# Minibinder mutations against a Zf-TFIIB domain-containing protein

The target is a Zf-TFIIB domain-containing protein from Spirulinales, or possibly one domain of it: MSMKCPTCKRPVLQKVTLEESLLANRCDKCEGNWIDSEQYWSWLDAHSETLPEKEPEVSFEINDSQKAKLCPQCNRILIKYKVGRGTNFHLDHCSSCNGVWFDKNEWETLKARNLHDEIHCIFTQSWQRQVRQEEIEENLDLIYTQKFGSEDYQELQKIKAWLNDRPQKLALLAYLNDENPYKLSPPANL

The starting binder has 66 residues: MEEDEDEDEIVEEILEEIEHSMDKNASEDDLMDMVERLVGSVTDPETYTRIRKRVMRKIFKRRLRW

Predicted complex (target, then binder):
């Protein structure tokens, strides 16, 4: 029997070759792919080219399934990990066998960004910590944009970058905070 | 071609430094922090990604067994 598709829950996975030499198991119905750890490392060892991460020239439609999925090899629950780095989807990873499930177009999206050769890094605590920091920063940007307005926030960001490069940053901030930095004595009540 | 061989030497020097200065029981976080520091200290930004990817592949095979 063919391996069970984690999304369709039917034994419909068929062997295919990605990237000319990467053996995967693909579902004809949902177009997802299962790549086991041994096939990934064999492919990676044979493809030594490493390219910088890039913004893709082509964008793909992603329908990232949020439902719980089972590993087609181990029958354990797959754990979802956010990719981050400007993407908005997860990969499903088996902690037992290290196989990975990619929903439709997720592999192709990673390839377009030159991230497909870093799958093993995505599941590390270091990578996931960076993803959480990215989310925090995005949320704070939204909060500041709403609080100050887009134009004022953009000007504040420019001022902040400029101040951070000034050796007199604290004195400059004190000047800005002082209502009247030119007074020699307390002003009369007017 | 010759630039690739120079990068090979840099990768192996970084791996040797990790092996020399870090406990073999070092945590994943400590290893990743060390990799970032060593690669960042010896490569320009464009070369950084190539070297980091290569070092990470070897670290996983040698220490993390992913």
């Amino acid at each position: 029997m063919s391996m069970k598709c984690p999304t369709c829950k039917r034994p419909v996975l068929q062997k295919v070759t990605l990237e000319e030499s990467l053996l995967a198991n693909r579902c004809d119905k949902c177009e997802g792919n299962w790549i086991d750890s041994e096939q990934y490392w064999s492919w990676l060892d044979a493809h030594s080219e490493t390219l910088p991460e890039k913004e893709p020239e082509v964008s793909f439609e992603i329908n990232d399934s949020q439902k719980a999925k089972l590993c087609p090899q181990c029958n354990r629950i797959l754990i979802k990990y956010k990719v981050g780095r400007g993407t908005n989807f997860h990969l499903d990873h088996c902690s037992s066998c290290n196989g990975v499930w990619f929903d439709k177009n997720e592999w192709e999206t990673l390839k377009a960004r030159n991230l497909h050769d870093e799958i093993h890094c995505i599941f590390t605590q270091s990578w996931q910590r960076q993803v959480r920091q990215e989310e925090i920063e995005e949320n704070l940007d939204l909060i500041y944009t709403q609080k100050f307005g887009s134009e004022d926030y953009q000007e504040l960001q420019k001022i902040k970058a400029w101040l951070n490069d000034r050796p007199q940053k604290l004195a400059l901030l004190a000047y800005l905070n002082d209502e009247n930095p030119y007074k020699l004595s307390p002003p009369a009540n007017l | 071609m010759e630039e690739d061989e120079d990068e090979d030497e840099i990768v192996e020097e970084i791996l040797e430094e990790i092996e020399h200065s870090m406990d073999k029981n070092a945590s994943e976080d400590d290893l990743m922090d060390m990799v970032e520091r060593l690669v960042g200290s010896v490569t320009d930004p464009e070369t950084y990604t190539r070297i980091r990817k290569r070092v990470m592949r070897k670290i996983f095979k040698r220490r993390l067994r992913w």

The site combines aromatic side chains (target Y40, W41, H120 and F123), a loop around T50 and P52, the acidic pair D117 and E118, and a stretch from T124 to R129. The starting binder meets it with its second and third helices and its last residue, W66.

All structures and binding effects here are computed estimates and would need checking by experiment. Mutations are always in the binder, and each variant is compared with the parent sequence, the best design up to that point.

## E28L + F60H + W66Y

This variant comes out behind in the prediction and has no reliable pose. In the parent, binder E28 lies against target T124, binder F60 rests on target W41, H120, C121 and T124, and binder W66 nestles among target residues including Y40, W41 and F123. Histidine is more polar than phenylalanine and tyrosine is smaller than tryptophan, so weaker aromatic packing is a plausible cause.

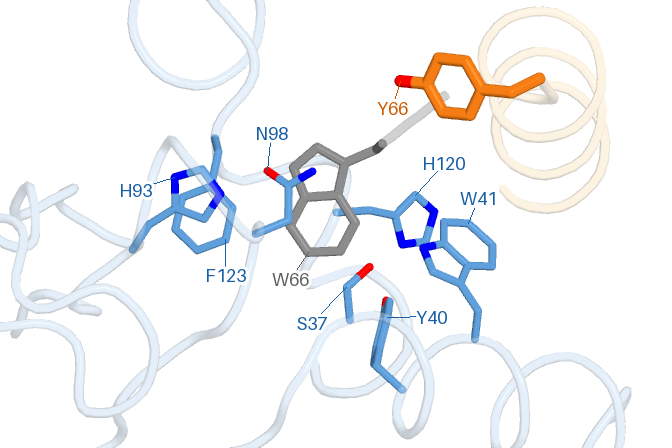
W66Y is overlaid on the parent's pose near target Y40, W41 and F123, with the old side chain gray, the new one orange and target residues blue. Each close-up shows one of several predicted models, with close polar atoms joined by dashes; some don't hold up in repeat predictions, and the text doesn't count them.

## M32Y + R50I + R57D + K61N

These mutations are computed to be strongly unfavorable, and the binder's placement becomes uncertain. The parent's M32 touches target S126, its R50 touches target T50, and its R57 and K61 form salt bridges with target D117 and D45, respectively. R57D is a natural suspect, since it would put a negative charge near that of D117, but it is not tested alone.

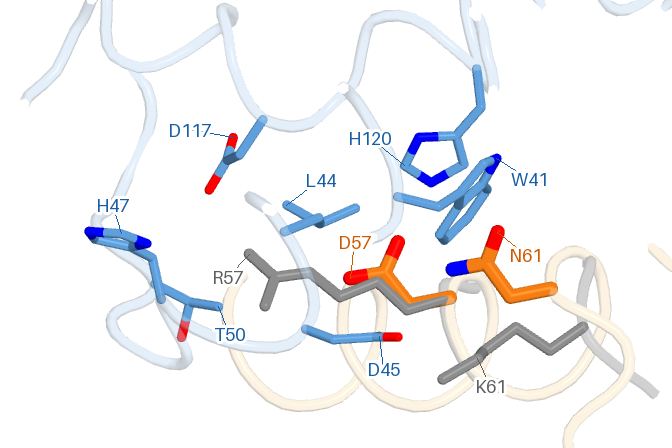
R57D and K61N are overlaid on the parent's pose beside target W41, D45 and D117.

## D29N + R57K

Though chemically conservative, the pair falls behind in the prediction, with no dependable binding geometry. Asparagine cannot keep the salt bridge from binder D29 to target R129. Lysine retains the charge of binder R57, but may be unable to reach both target D117 and the backbone of H47 as arginine's broad tip does.

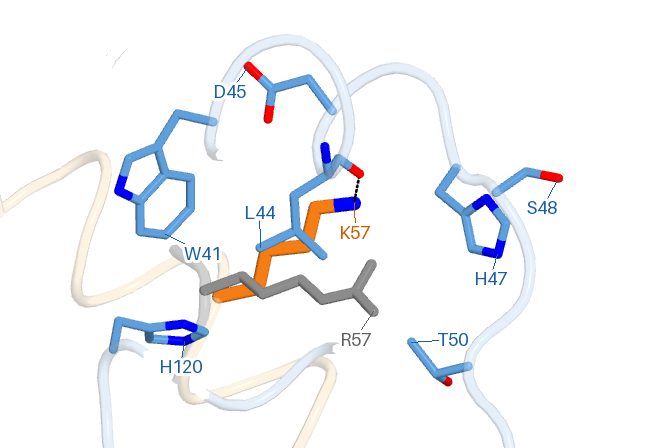
R57K is shown with target L44, H47 and T50.

## R52H + K53H + K61M

The prediction puts this variant far behind and cannot place it with confidence. Binder R52 pairs with target E118, and binder K61 with target D45. Binder K53 bridges target D117 and E118 while hydrogen bonding to the backbone of L51 and N114. Short, mostly neutral histidines probably serve this acidic patch poorly.

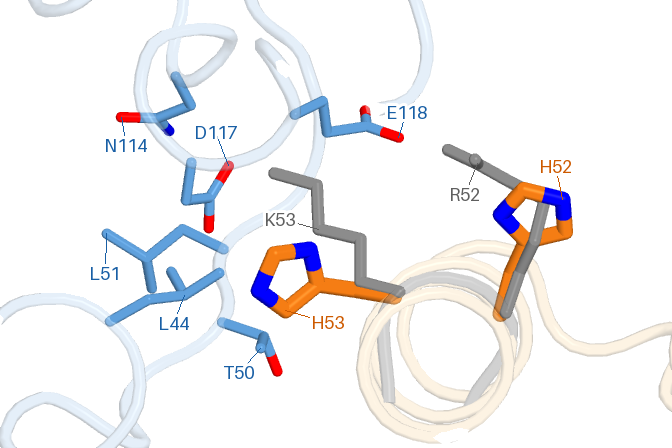
K53H and R52H are overlaid on the parent's pose near target N114, D117 and E118.

## K53R + R54S + F60N

A large loss is computed, and no clear pose emerges. Binder R54 only grazes target T50, so the other mutations are likelier causes. Arginine at binder position 53 may be too bulky for the spot lysine occupies, while asparagine at 60 removes the ring lying against target W41 and H120.

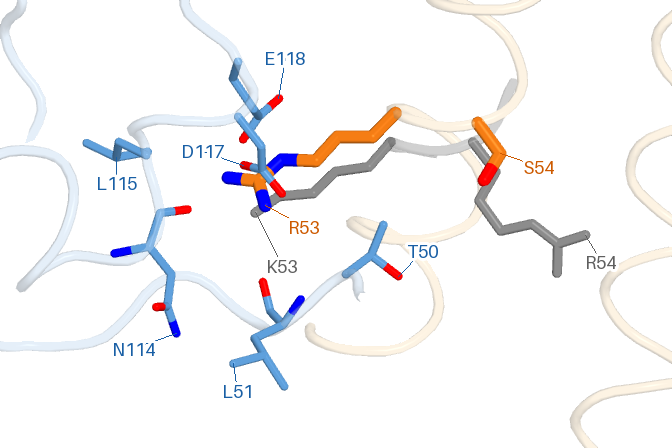
K53R and R54S are overlaid on the parent's pose near target T50, D117 and E118.

## R52Y + K53S + R57Y

This combination also comes out far behind in the prediction, leaving the pose unresolved. It removes the binder's positive charges facing target D117 and E118. The new hydroxyl groups can hydrogen bond but cannot form salt bridges, which likely explains much of the loss.

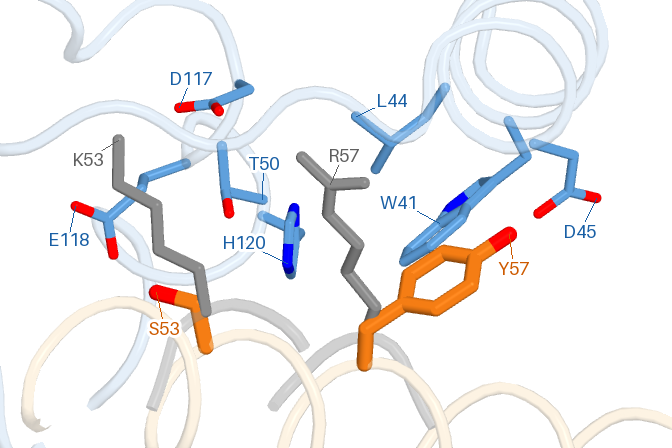
K53S and R57Y are overlaid on the parent's pose beside target L44, D117 and E118.

## M32R + K61Y

The pair is computed to be unfavorable, without a trustworthy pose. Binder M32 lies against target S126, and an arginine there would bring positive charge toward the neighborhood of target R129. Tyrosine replaces binder K61, which contacts target W41 and D45. This comparison cannot apportion the loss between them.

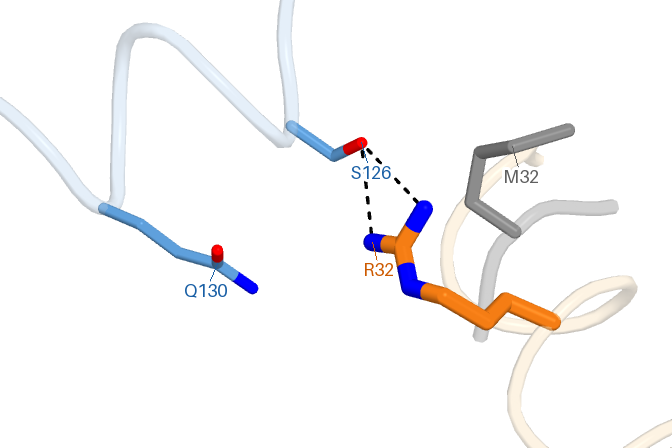
M32R is shown with target S126 and Q130.

## E28A + R57L

The parent stays ahead in the prediction, and the variant's position is uncertain. Alanine shortens the binder side chain resting on target T124. Leucine could plausibly keep binder R57's contact with target L44, but not its bonds to D117 and the H47 backbone, so nonpolar packing may be insufficient here.

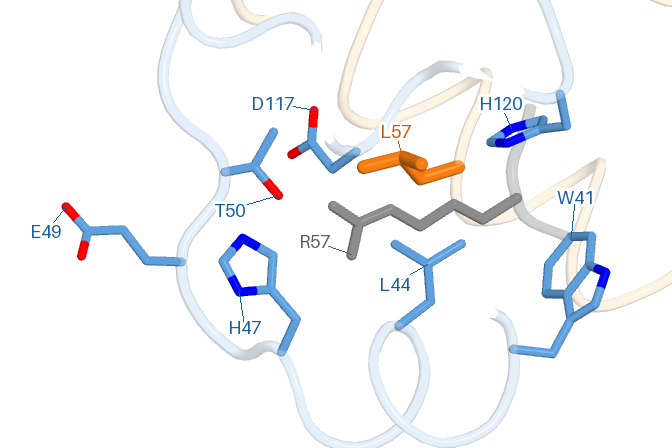
R57L is shown among target L44, H47 and D117.

## T49Y + K53H + W66T

Together these are computed to be very unfavorable, and the binder finds no convincing placement. Tyrosine adds bulk where binder T49 meets target P52. Probably more costly, histidine gives up binder K53's charge beside target D117 and E118, and threonine is too small to cover the aromatic surface under binder W66.

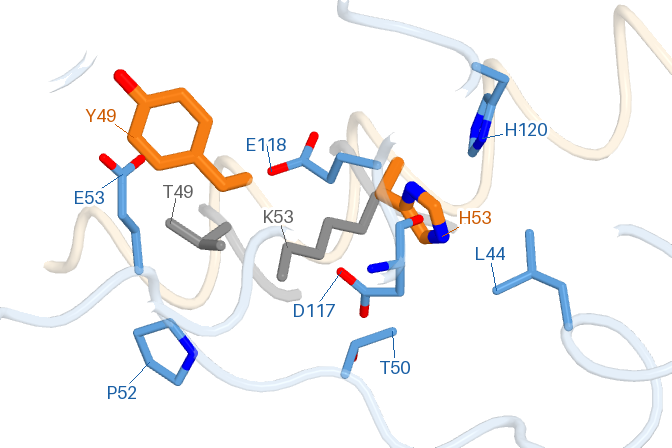
K53H and T49Y are overlaid on the parent's pose near target P52, D117 and E118.

## E28K + M32F + E46D + T49E

This variant comes out ahead in the prediction and becomes the parent sequence. Where methionine touched only target S126, binder F32 also packs against C121, W127 and Q130. Binder K28 keeps the contact with target T124, while the hydrogen bond at this position moves from the target's Q125 backbone to its F123 backbone. Binder D29 trades its salt bridge with target R129 for hydrogen bonds to Q125 and S126.

Binder D46 has no steady contact, and binder E49 still touches target P52 but brings a like charge near target E53. The wider packing of F32 is an appealing explanation, although no variant isolates it.

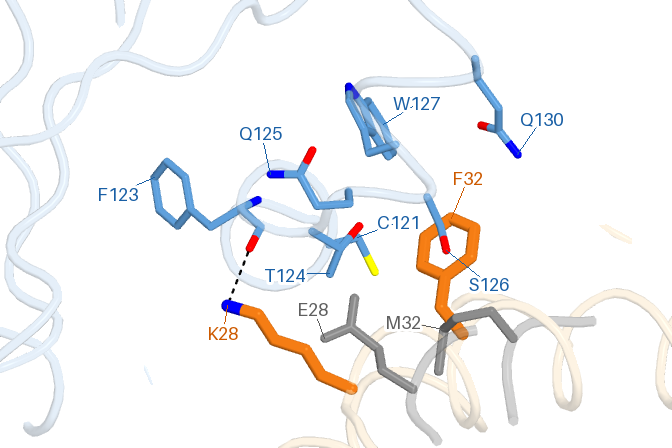
M32F and E28K are shown with target C121, F123, T124, S126 and W127.

## F32I + E36L + E49D + K53L

Against the new parent, these mutations are computed to be strongly unfavorable, with no secure pose. Isoleucine lacks binder F32's flat ring, and aspartate shortens binder E49 beside target P52. The leucines cannot reproduce binder E36's hydrogen bond to target Q130 or binder K53's salt bridge to target D117. Losing those polar contacts probably contributes.

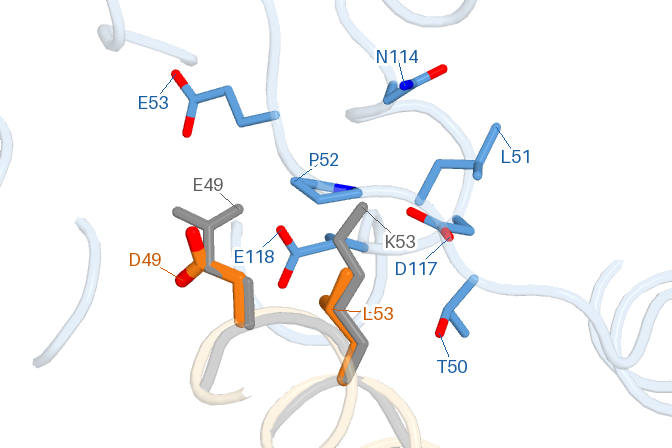
K53L and E49D are overlaid on the parent's pose near target P52, E53 and D117.

## R50Q + K53R

The variant lands far behind in the prediction, and its pose is unreliable. Binder R50 merely brushes target T50 in this parent, so suspicion falls mainly on K53R. Positive charge alone seems insufficient: lysine's compact tip may fit between target D117 and the backbone of L51 and N114 in a way arginine's cannot.

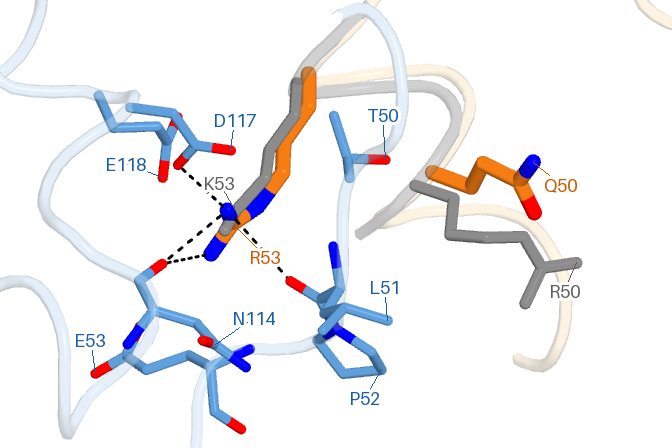
K53R and R50Q are shown with target T50, L51, N114 and D117.

## E19D + R54Q + K61Y

This set is computed to be favorable and is carried forward. Binder Y61 packs against target W41, in place of lysine's salt bridge to target D45. Binder Q54 rests on target T50, which arginine only skimmed, and binder D46 now reaches target P52. Binder position 19 has no steady contact before or after.

Closer packing may outweigh the lost salt bridge. K61Y also appeared in the unfavorable pair with M32R, so either M32R caused that loss or the tyrosine's effect depends on its background.

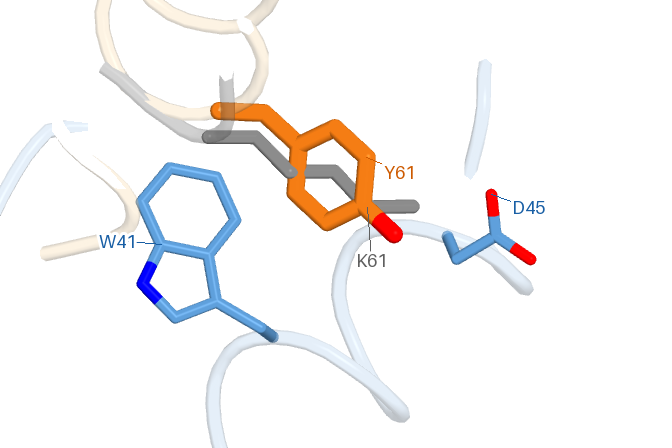
K61Y is shown beside target W41 and D45.

## K28R + E36R + K53L + F60Y

The prediction places this variant far behind. The binder adopts a different pose, in which none of the mutated residues holds a steady contact. Gone are the links from binder K28 to target F123, binder E36 to target Q130, binder K53 to target D117, and binder F60 to target W41. K53L again accompanies a large loss, but any of these mutations could contribute.

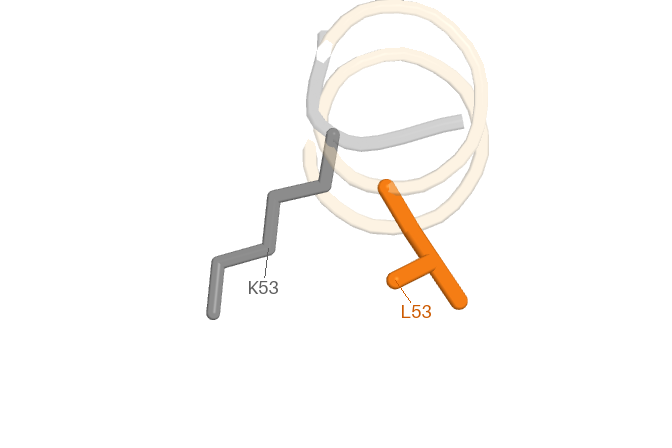
K53L is shown with the parent overlaid on the variant's pose, with no target residue close enough to draw.

## E2S + D4E

These mutations come out ahead in the prediction and join the parent sequence. Both lie at the binder's N terminus and make no steady target contact before or after, so contacts do not explain the gain.

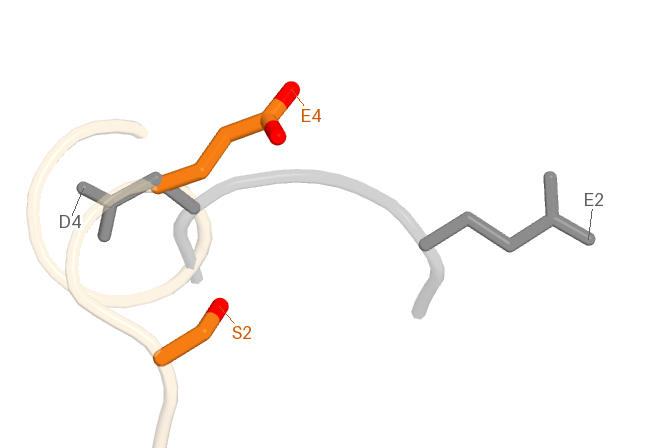
E2S and D4E are shown with the parent overlaid on the variant's pose and no target residue in range.

## F32L + E49Q + R57H + W66D

The computed effect is strongly unfavorable, and the pose cannot be pinned down. E49Q would relieve the binder's like-charge approach to target E53 and E118, but any benefit is hidden. The other mutations remove binder F32's ring from target W127, binder R57's charge from target D117, and binder W66's ring from target W41 and N98, losses that probably dominate.

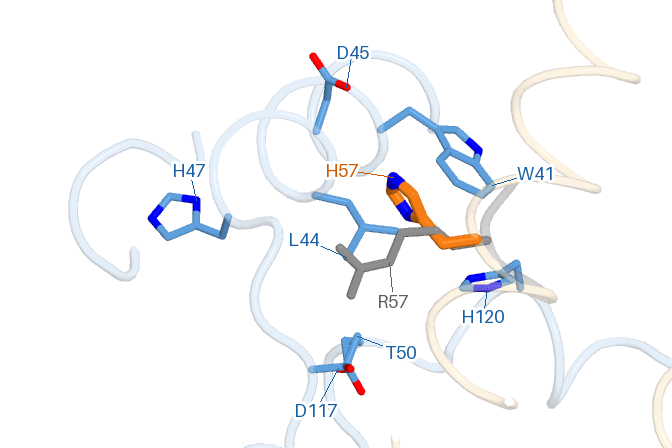
R57H is overlaid on the parent's pose near target L44, H47 and D117.

## E13R + N25D + D30E

This variant comes out behind in the prediction. None of these binder positions contacts the target steadily in either form. Binder D46 loses its contact with target P52, hinting at an indirect shift, but the cause is unclear.

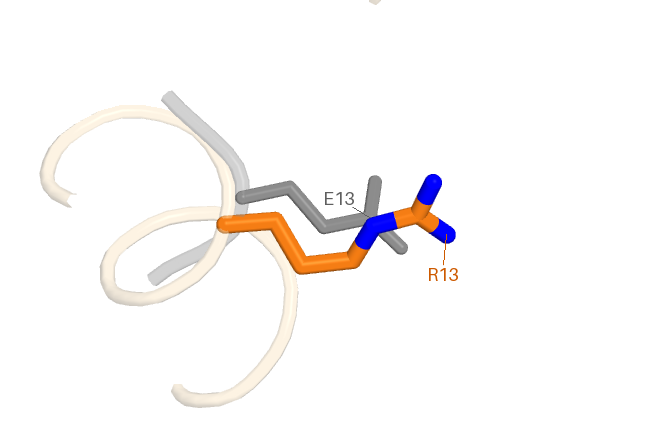
E13R is shown with no target residue near enough to draw.

## L15I + S41G + Y48R

The combination is computed to be favorable and is kept. Neither the old nor the new residues touch the target steadily. The backbone of binder W66 gains a hydrogen bond to target S37, so a subtle repositioning may help, though contacts do not show which mutation is responsible.

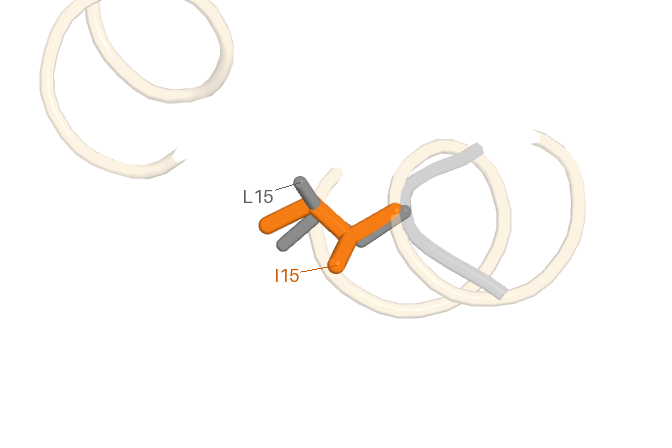
L15I is shown with no target residue nearby.

## The resulting design

The best design overall has this sequence: MSEEEDEDEIVEEIIEEIDHSMDKNASKDDLFDMVERLVGGVTDPDTRERIRKQVMRKIFYRRLRW

It carries E2S + D4E + L15I + E19D + E28K + M32F + S41G + E46D + Y48R + T49E + R54Q + K61Y. It comes out far ahead of the start in the prediction, with a confidently modelled interface.

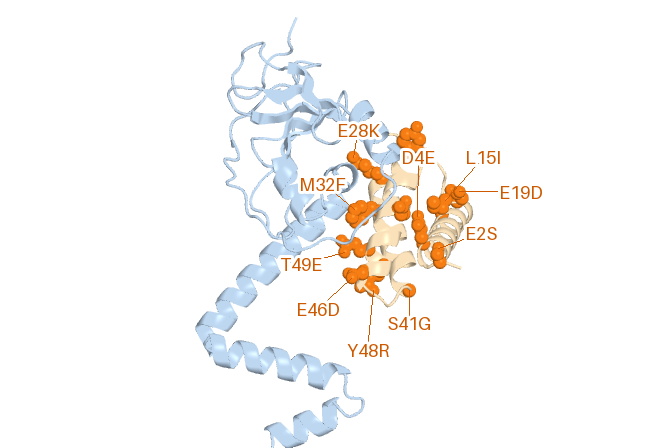
The whole final complex is shown with the target pale blue, the binder pale orange and side chains that differ from the start as orange spheres.

## What the target wants from a binder

The predictions favor long, positive side chains on the third helix, facing the target's acidic pair. Binder K53 and R57 pair with target D117 and hydrogen bond to nearby target backbone, while binder R52 pairs with target E118. Every variant replacing one of them falls behind, including those with lysine–arginine swaps.

Aromatic packing is also favored: binder F32 against target C121 and W127, binder F60 against target W41 and H120, binder Y61 against target W41, and binder W66 among target Y40, W41, H93 and F123. On the second helix, the final model uses polar side chains, with binder K28 bonding to the target's F123 backbone, D29 to Q125 and S126, D33 to S126 and R129, and E36 to Q130.

Since every variant combines mutations, preferences at single positions remain inferences. The predictions argue against shrinking the rings at binder positions 32 and 66, making F60 more polar, and above all replacing K53 or R57, even with another positive residue.